Fitting a nanobody to an anti-anti-sigma factor

A surface that mixes hydrocarbon with charge poses two problems at once. A binder has to cover the nonpolar side chains closely enough to exclude water, yet offer a partner to the polar groups it buries along the way. The site studied here, on the anti-anti-sigma regulatory factor (antagonist of anti-sigma factor) of Thermaerobacter, was such a surface, with helices bearing valines and isoleucines among charged residues, and loops bearing aspartates and a phenylalanine.

The target sequence, possibly a single domain of the protein, was: MDDVLQLPAGSGHRLLLNGDLDFERAERIAAALQRYAGGPVVLDLSRCQFIDSTGIGVLVDALRSYAARGIEVTAVRVRPAVFEVLEIVGAVDVFGRGLFEIVLDEGEDA

The starting binder was a nanobody (VHH) of 122 residues: QVQLVESGGGMVQPGGSLRLSCAASGFTISSYIMSWVRRAPGKGPEWVSTILLKPDNTYYADSVKGRFTISRDNAKNTLYLQMNSLKPEDTALYYCARLEGDKEDYDAYLHWGQGTQVTVSS

Folding the sequences together gives this model.
């Protein structure tokens, strides 16, 4: 099962993380996010119930990389528990509260 | 047993400097995201700064950017916050925090200590 599903979304894509963004998946997810070179992107963490310190690093690095490469991130979709963690560690403040879309349901892969 | 002990606070005039320390025990500080958070009188918690796992990967709230520097000394297992050009609005109780994720507990934060008081009086 792929760790990141790349799904069409308008002129760009929605990158759906297929599970938790944690130490065990972080390297594979980071590689998949870095390979993306298309249009505007939605980072969809709606299947991510848990994020750890390594996972936060991967997310932050991806957001910085996309900005440096001129890839627009139109939303970061997160569940409430993950949003709380991101808020507490300052990621919401750094990247802007309006970037984050809080969702209650897991994302679909079609 | 995880413990975080903050120190180095005190009273200082505007424009002064302080260096806060957070001594960690029961875990290896370089294996976790570490943050400084502050609480001003009558206000809720305010994020100040975070240091990630990768070297030199640091972030700051806009209100402290350019004046504060977060760092760690892995040999001493200690987190630091160098605070320069202090202002009255920096007056707060400062805590260091370690992220501790728990899938079964919505409190995905944290160990933190009792805090160290910084008072900047004009």
């Amino acid at each position: 099962m792929d760790d990141v599903l790349q799904l069409p979304a308008g002129s760009g894509h929605r990158l759906l993380l297929n599970g938790d963004l944690d130490f065990e998946r972080a390297e594979r997810i980071a590689a998949a996010l870095q390979r993306y070179a298309g249009g505007p992107v939605v980072l969809d963490l709606s299947r991510c119930q848990f994020i750890d310190s390594t996972g936060i690093g991967v997310l932050v690095d991806a957001l910085r990389s996309y900005a440096a490469r001129g890839i627009e991130v139109t939303a970061v979709r997160v569940r409430p528990a993950v949003f709380e963690v991101l808020e507490i560690v300052g990621a919401v403040d750094v990247f802007g509260r309006g970037l984050f879309e809080i969702v209650l349901d897991e994302g679909e892969d079609a | 047993q995880v413990q975080l002990v903050e120190s180095g606070g005190g009273m200082v005039q505007p424009g002064g400097s302080l260096r806060l320390s957070c001594a960690a025990s029961g875990f290896t500080i370089s294996s976790y995201i570490m943050s400084w958070v502050r609480r001003a009188p009558g206000k809720g918690p305010e994020w100040v700064s975070t240091i990630l796992l990768k070297p030199d990967n640091t972030y700051y709230a806009d209100s402290v950017k350019g004046r504060f520097t977060i760092s760690r000394d892995n040999a001493k297992n200690t987190l630091y916050l160098q605070m320069n050009s202090l202002k009255p609005e920096d007056t707060a109780l400062y805590y260091c925090a370690r992220l501790e994720g728990d899938k079964e507990d919505y409190d995905a934060y944290l160990h933190w200590g009792q805090g160290t008081q910084v008072t900047v009086s004009s």

Structures and outcomes alike were computed, with a model's prediction and no assay deciding each comparison. Residues were numbered sequentially along each chain, without an antibody numbering scheme. Each design was made from the best one so far, called the current lead, and compared with it.

The first design made the substitution A108G in the binder's CDR3, where the alanine had no steady contact with the target. The nanobody was predicted to bind about as well as before. Glycine made no steady contact either, so the methyl group appeared to matter little in this setting. The starting sequence remained the current lead.

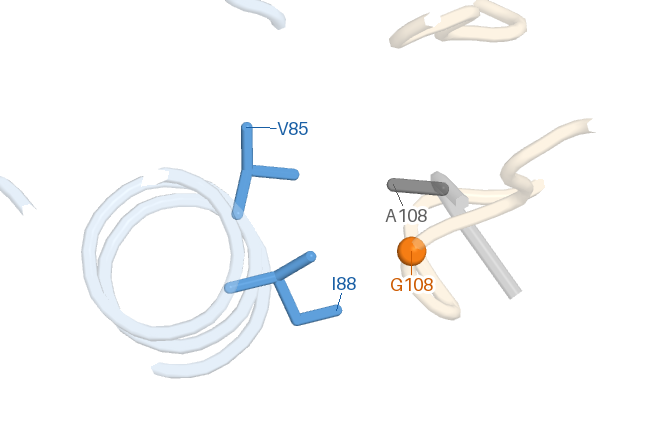
A108G is shown with target V85 and I88, the old side chain in gray, the new residue in orange and the target's residues in blue. The close-ups each come from a single predicted structure, whose polar contacts are dashed; the description keeps to bonds found in a majority of the models.

Next door in CDR3, D107R replaced an aspartate that also lacked a lasting partner on the target. Predicted binding improved greatly over the current lead. The arginine formed no steady contact itself, but the contacts of CDR2 shifted. Binder N57 gained a hydrogen bond to target D61, the backbone of binder T58 gained one to target R64, and binder Y59 traded its bond to R64 for one to the backbone of target V89. The backbone of binder I33 lost its bond to target S53. Reversing the charge may have suited this largely acidic site or altered the loop's shape, though no direct contact explained the gain. D107R was carried forward.

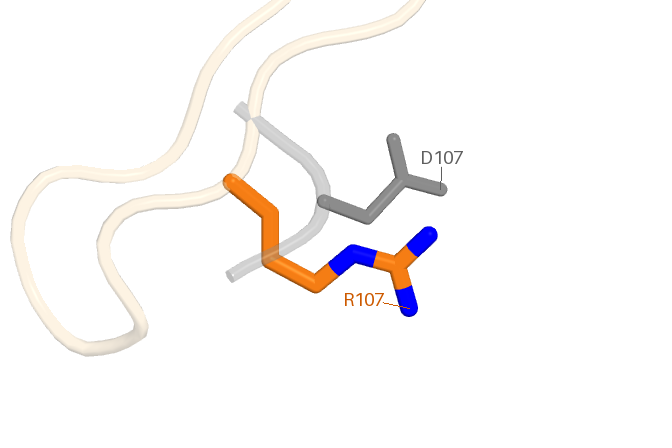
D107R is shown alone, with no target residue near enough to be drawn.

Y59Q changed the CDR2 tyrosine that bonded to the backbone of target V89 and lay against V89, G90 and V94. According to the prediction, it made the binder far worse at holding the target. Glutamine kept the hydrogen bond and touched target V60 and V94. Since the bond survived, the loss probably came from removing the broad aromatic face, which a thin polar side chain could not replace. Tyrosine was retained.

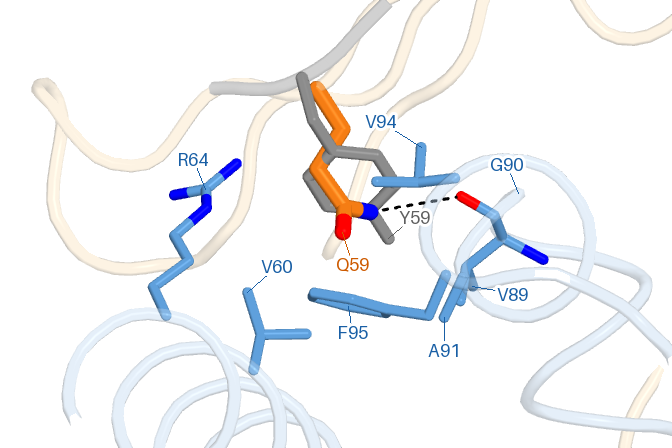
Y59Q is shown among target V60, R64, V89, G90, A91, V94 and F95.

Also in CDR2, L52Q replaced a leucine that rested on target V60. From what the model said, this likely diminished binding severely. The variant could not be placed on the target with confidence, leaving no new contacts to interpret. A plausible cause was the cost of stripping water from an amide beside a valine side chain, which offers no hydrogen bond in return. The leucine stayed.

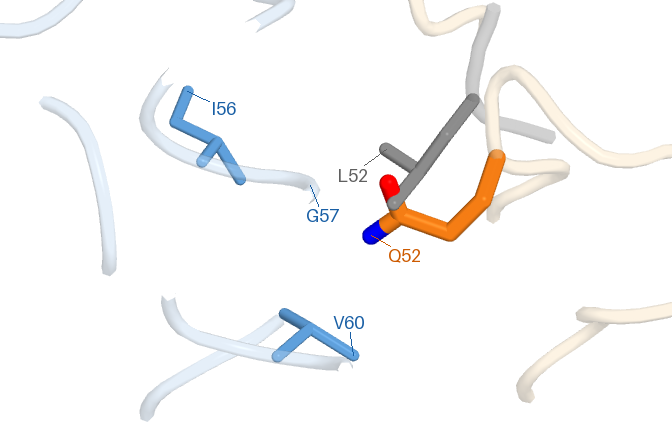
L52Q is shown with target I56, G57 and V60.

N57S shortened the CDR2 asparagine that hydrogen-bonded to target D61 and R64. The variant behaved in the model as a compromised binder, and the serine had no persistent contact. An asparagine amide can donate to a carboxylate while accepting from a guanidinium group, and serine probably lacked the reach to do so. The substitution was dropped.

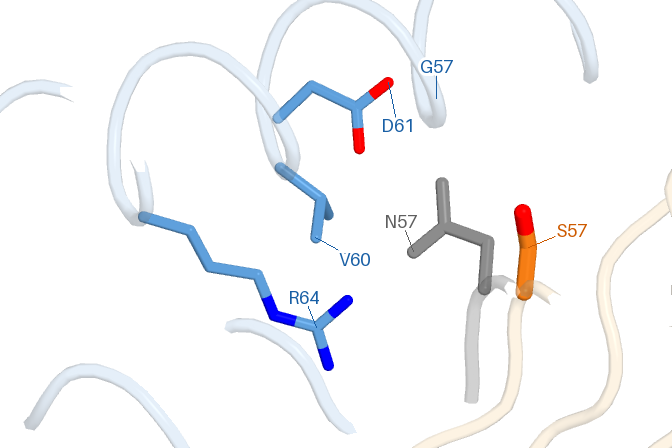
N57S is shown with target G57, V60, D61 and R64.

The next design combined K103R and L110Y in CDR3. The lysine had formed salt bridges with target D20 and D22 and leaned on F50, while the leucine had touched target I88. Here the pair raised predicted binding. Arginine repeated the lysine's contacts, whereas tyrosine stayed against I88 and added a hydrogen bond to its backbone. A ring covering that residue more fully offered a possible explanation, but this design alone could not divide the credit. Both substitutions entered the current lead.

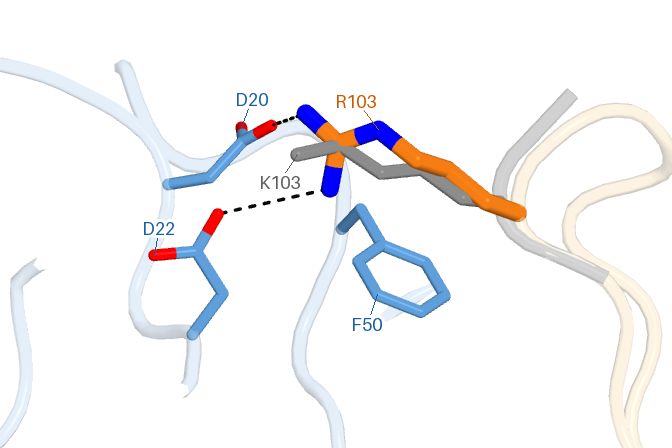
K103R is shown with target D20, D22 and F50.

Y106G removed a CDR3 ring that lay against target Q49 and F50. It was predicted to make the nanobody bind the target worse. Glycine only grazed target A81 and V85. Lost packing may have contributed, but glycine also frees the backbone, and a looser loop would cost more to order on binding. The current lead kept its tyrosine.

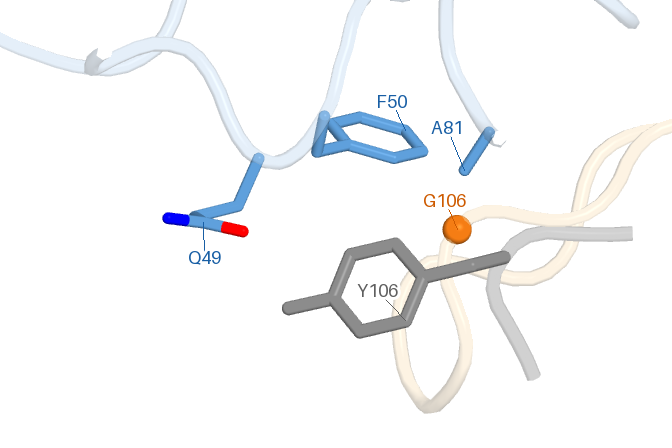
Y106G is shown with target Q49, F50 and A81.

R103K restored lysine in place of the binder arginine that paired with target D20 and D22 and touched F50. Computed binding held roughly steady against the current lead. Lysine made the same contacts, although it came near the like charge of target R25. Because this design still carried L110Y, it pointed to that substitution as the main source of the earlier pair's gain. The current lead was unchanged and kept R103.

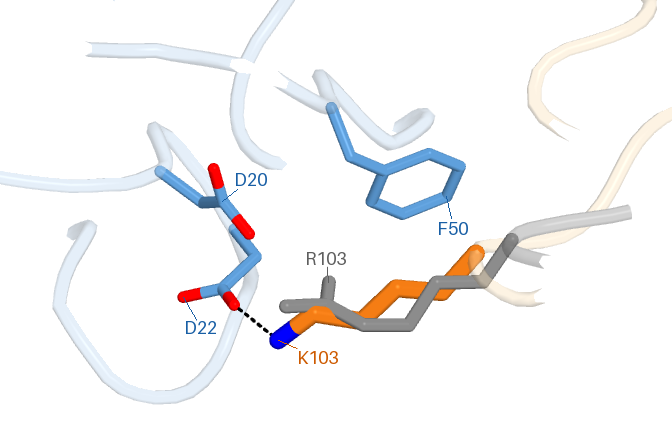
R103K is shown with target D20, D22 and F50.

In CDR1, I33Q replaced an isoleucine nestled against target S53 and I56. According to the prediction, the binder became much worse at holding the target, and no reliable bound arrangement emerged. The branched hydrocarbon had probably complemented target I56 in a way that a flexible, well-hydrated amide could not. Isoleucine was kept.

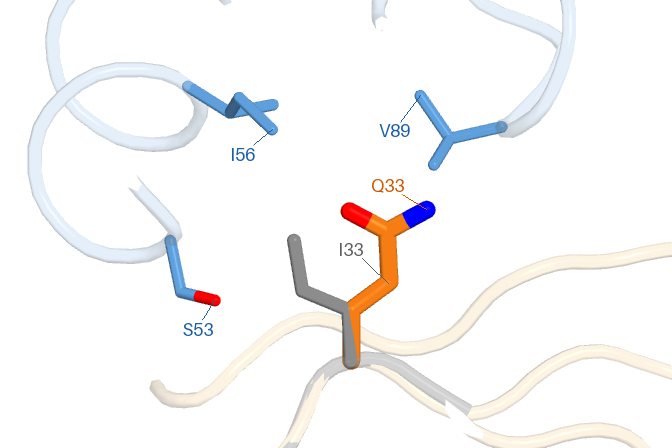
I33Q is shown laid onto the earlier design's pose, with target S53, I56 and V89.

T50F put a large ring in place of the CDR2 threonine that both touched target V89 and hydrogen-bonded to its backbone. The model indicated that this likely weakened binding sharply, and it settled on no trustworthy complex. Phenylalanine has no hydroxyl and needs far more room, so a lost bond, crowding or both could have been responsible. Threonine remained.

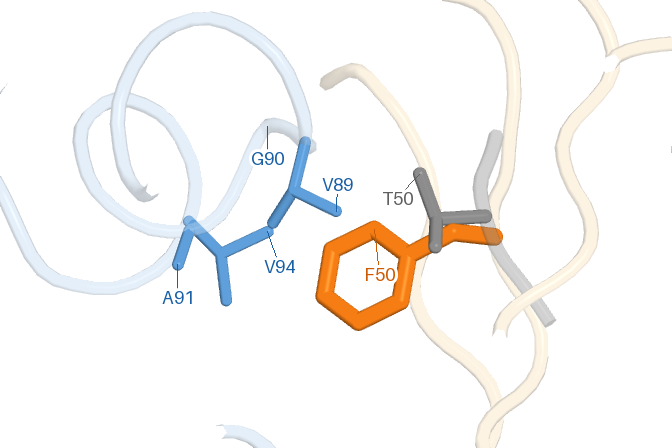
T50F is shown with target V89, G90, A91 and V94.

Y110V exchanged the CDR3 tyrosine that covered target I88 and bonded to its backbone. The variant was modelled as a badly compromised binder. Valine still touched I88 but made no hydrogen bond, and elsewhere binder L53 gained a contact with target T54. Short and branched close to the backbone, valine probably covered too little of the isoleucine. It was not adopted.

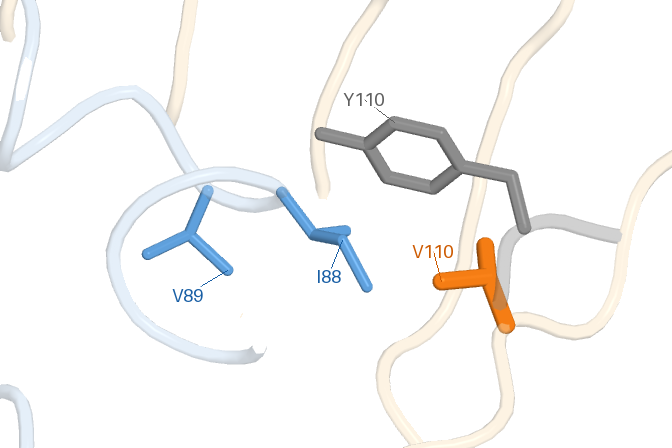
Y110V is shown with target I88 and V89.

I33H and R103K were then made together, altering the isoleucine on target S53 and I56 and the arginine that met target D20, D22 and F50. Here the substitutions lowered predicted binding steeply, and the binder's placement became uncertain. As R103K alone had been tolerated, the likelier cause was histidine, a flat polar ring in a position that seemed to suit an aliphatic group. Neither change was kept.

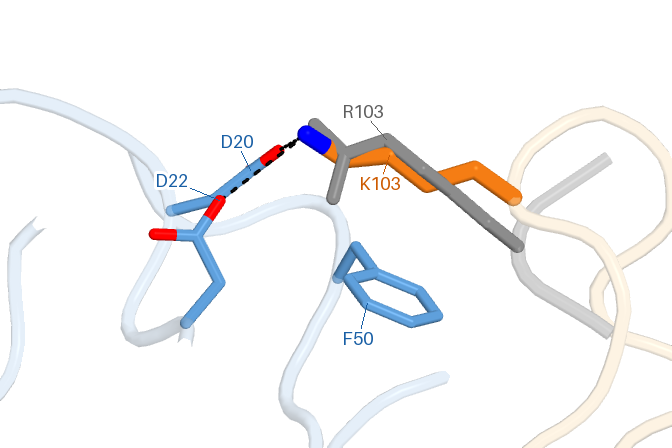
The R103K substitution of this pair is shown with target D20, D22 and F50.

G101L added a side chain at a CDR3 glycine that had made no steady contact. It was predicted to make the nanobody bind the target better. The leucine reached target F50, D52 and V85, spanning a loop and a helix. It probably filled unused space and buried nonpolar surface on the phenylalanine and valine, and it may also have stiffened CDR3. This design became the current lead.

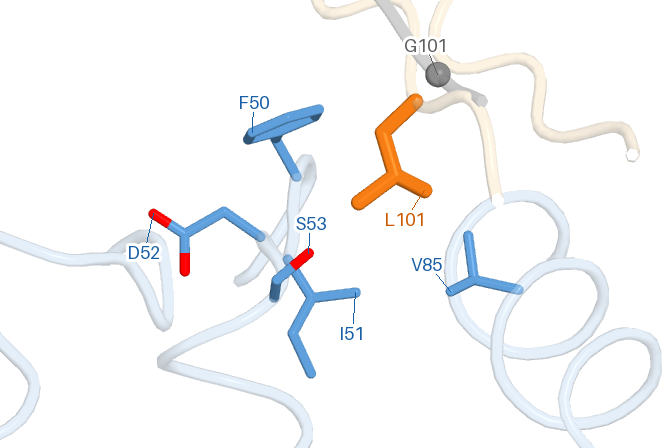
G101L is shown with target F50, I51, D52, S53 and V85.

Y59R and Y106E replaced two binder tyrosines with charged residues. The first had bonded to the backbone of target V89 and covered V89, G90, A91 and V94, and the second had rested on target Q49 and F50. Predicted binding deteriorated greatly against the current lead, with no dependable docking of the variant. A charge on the nonpolar patch beneath Y59 was a reasonable suspect, given the result with glutamine, but the two effects could not be separated. Both tyrosines stayed.

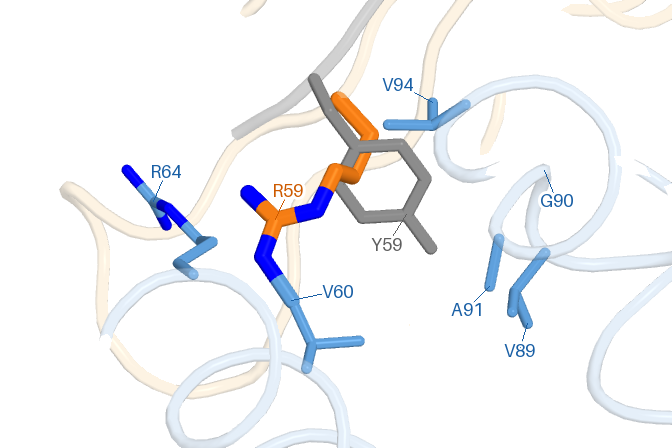
Y59R is shown with target V60, R64, V89, G90, A91 and V94.

Y106P changed only the CDR3 tyrosine beside target Q49 and F50. According to the prediction, it left the binder little better or worse at holding the target. Proline merely brushed target A81, so the ring's contacts appeared dispensable here. The contrast with glycine suggested that backbone restraint mattered, although binder L101 had since been added against target F50 and might have cushioned the loss. The current lead stood.

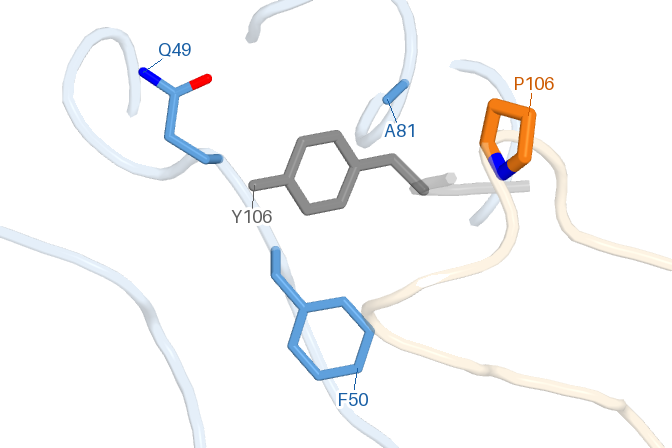
Y106P is shown with target Q49, F50 and A81.

R103K was next paired with Y110F. In the current lead the arginine formed a salt bridge with target D22 and touched F50, while the tyrosine lay on target I88 and bonded to its backbone. From what the model said, the pair likely had little effect on binding. Lysine stayed against F50 and phenylalanine against I88, but the salt bridge and the hydrogen bond were both gone. Set beside the valine result, this suggested that the ring at binder position 110 counted for more than the hydroxyl. The pair was not carried forward.

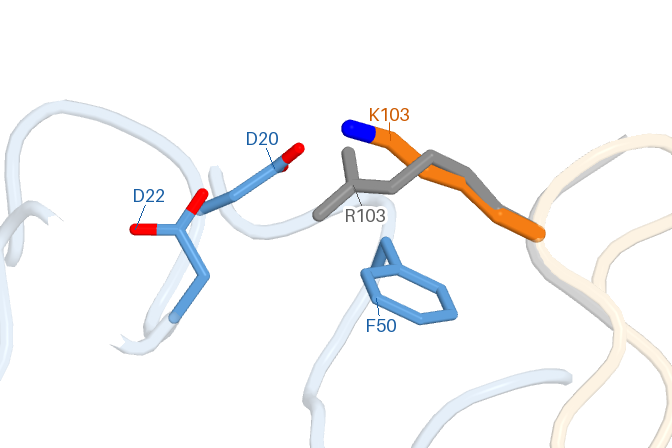
R103K, made here alongside Y110F, is shown with target D20, D22 and F50.

I33Q and Y110W together replaced the isoleucine on target S53 and I56 and the tyrosine that touched and bonded to target I88. The variant behaved in the prediction as a much poorer binder. Glutamine contacted only I56, and tryptophan spread over target I88 and V89 without the hydrogen bond. I33Q had been damaging alone and could have accounted for the loss, which left the worth of tryptophan unresolved. Neither was retained.

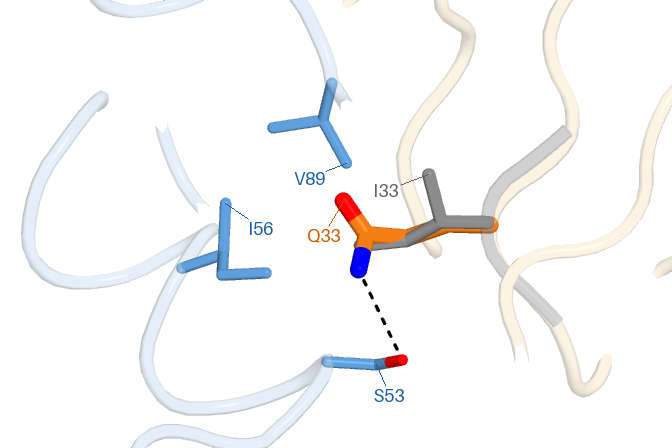
I33Q is shown with target S53, I56 and V89.

The best design overall carried G101L, K103R, D107R and L110Y, all in CDR3. It was predicted to bind far better than the starting nanobody, and its interface was modelled with confidence.

Its sequence was: QVQLVESGGGMVQPGGSLRLSCAASGFTISSYIMSWVRRAPGKGPEWVSTILLKPDNTYYADSVKGRFTISRDNAKNTLYLQMNSLKPEDTALYYCARLELDREDYRAYYHWGQGTQVTVSS

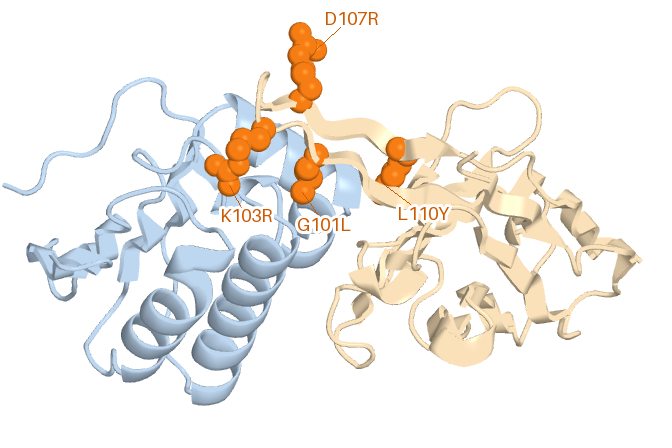
The whole final complex is shown with the target in pale blue, the binder in pale orange and the side chains that differ from the start as orange spheres.

The predictions favored a binder that covered the target's nonpolar residues with closely matched side chains. That meant aliphatic I33 and L52 against target I56 and V60, aromatic Y59 over target V89 to A91 and V94, a tyrosine or phenylalanine at position 110 on target I88, and a leucine at position 101 between target F50 and V85. The binder's framework W47 also lay on the V89 patch, but was never varied.

Among polar residues, the predictions favored a compact T50 at the backbone of target V89 and an N57 long enough to reach target D61 and R64. Either arginine or lysine served at binder position 103 near the target's loop aspartates, and arginine was strongly preferred to aspartate at position 107 despite making no steady contact. The changes to avoid in the binder, by the same predictions, were polar replacements at positions 33, 52 and 59, a bulky ring at 50, short side chains at 57 and 110, and glycine at 106.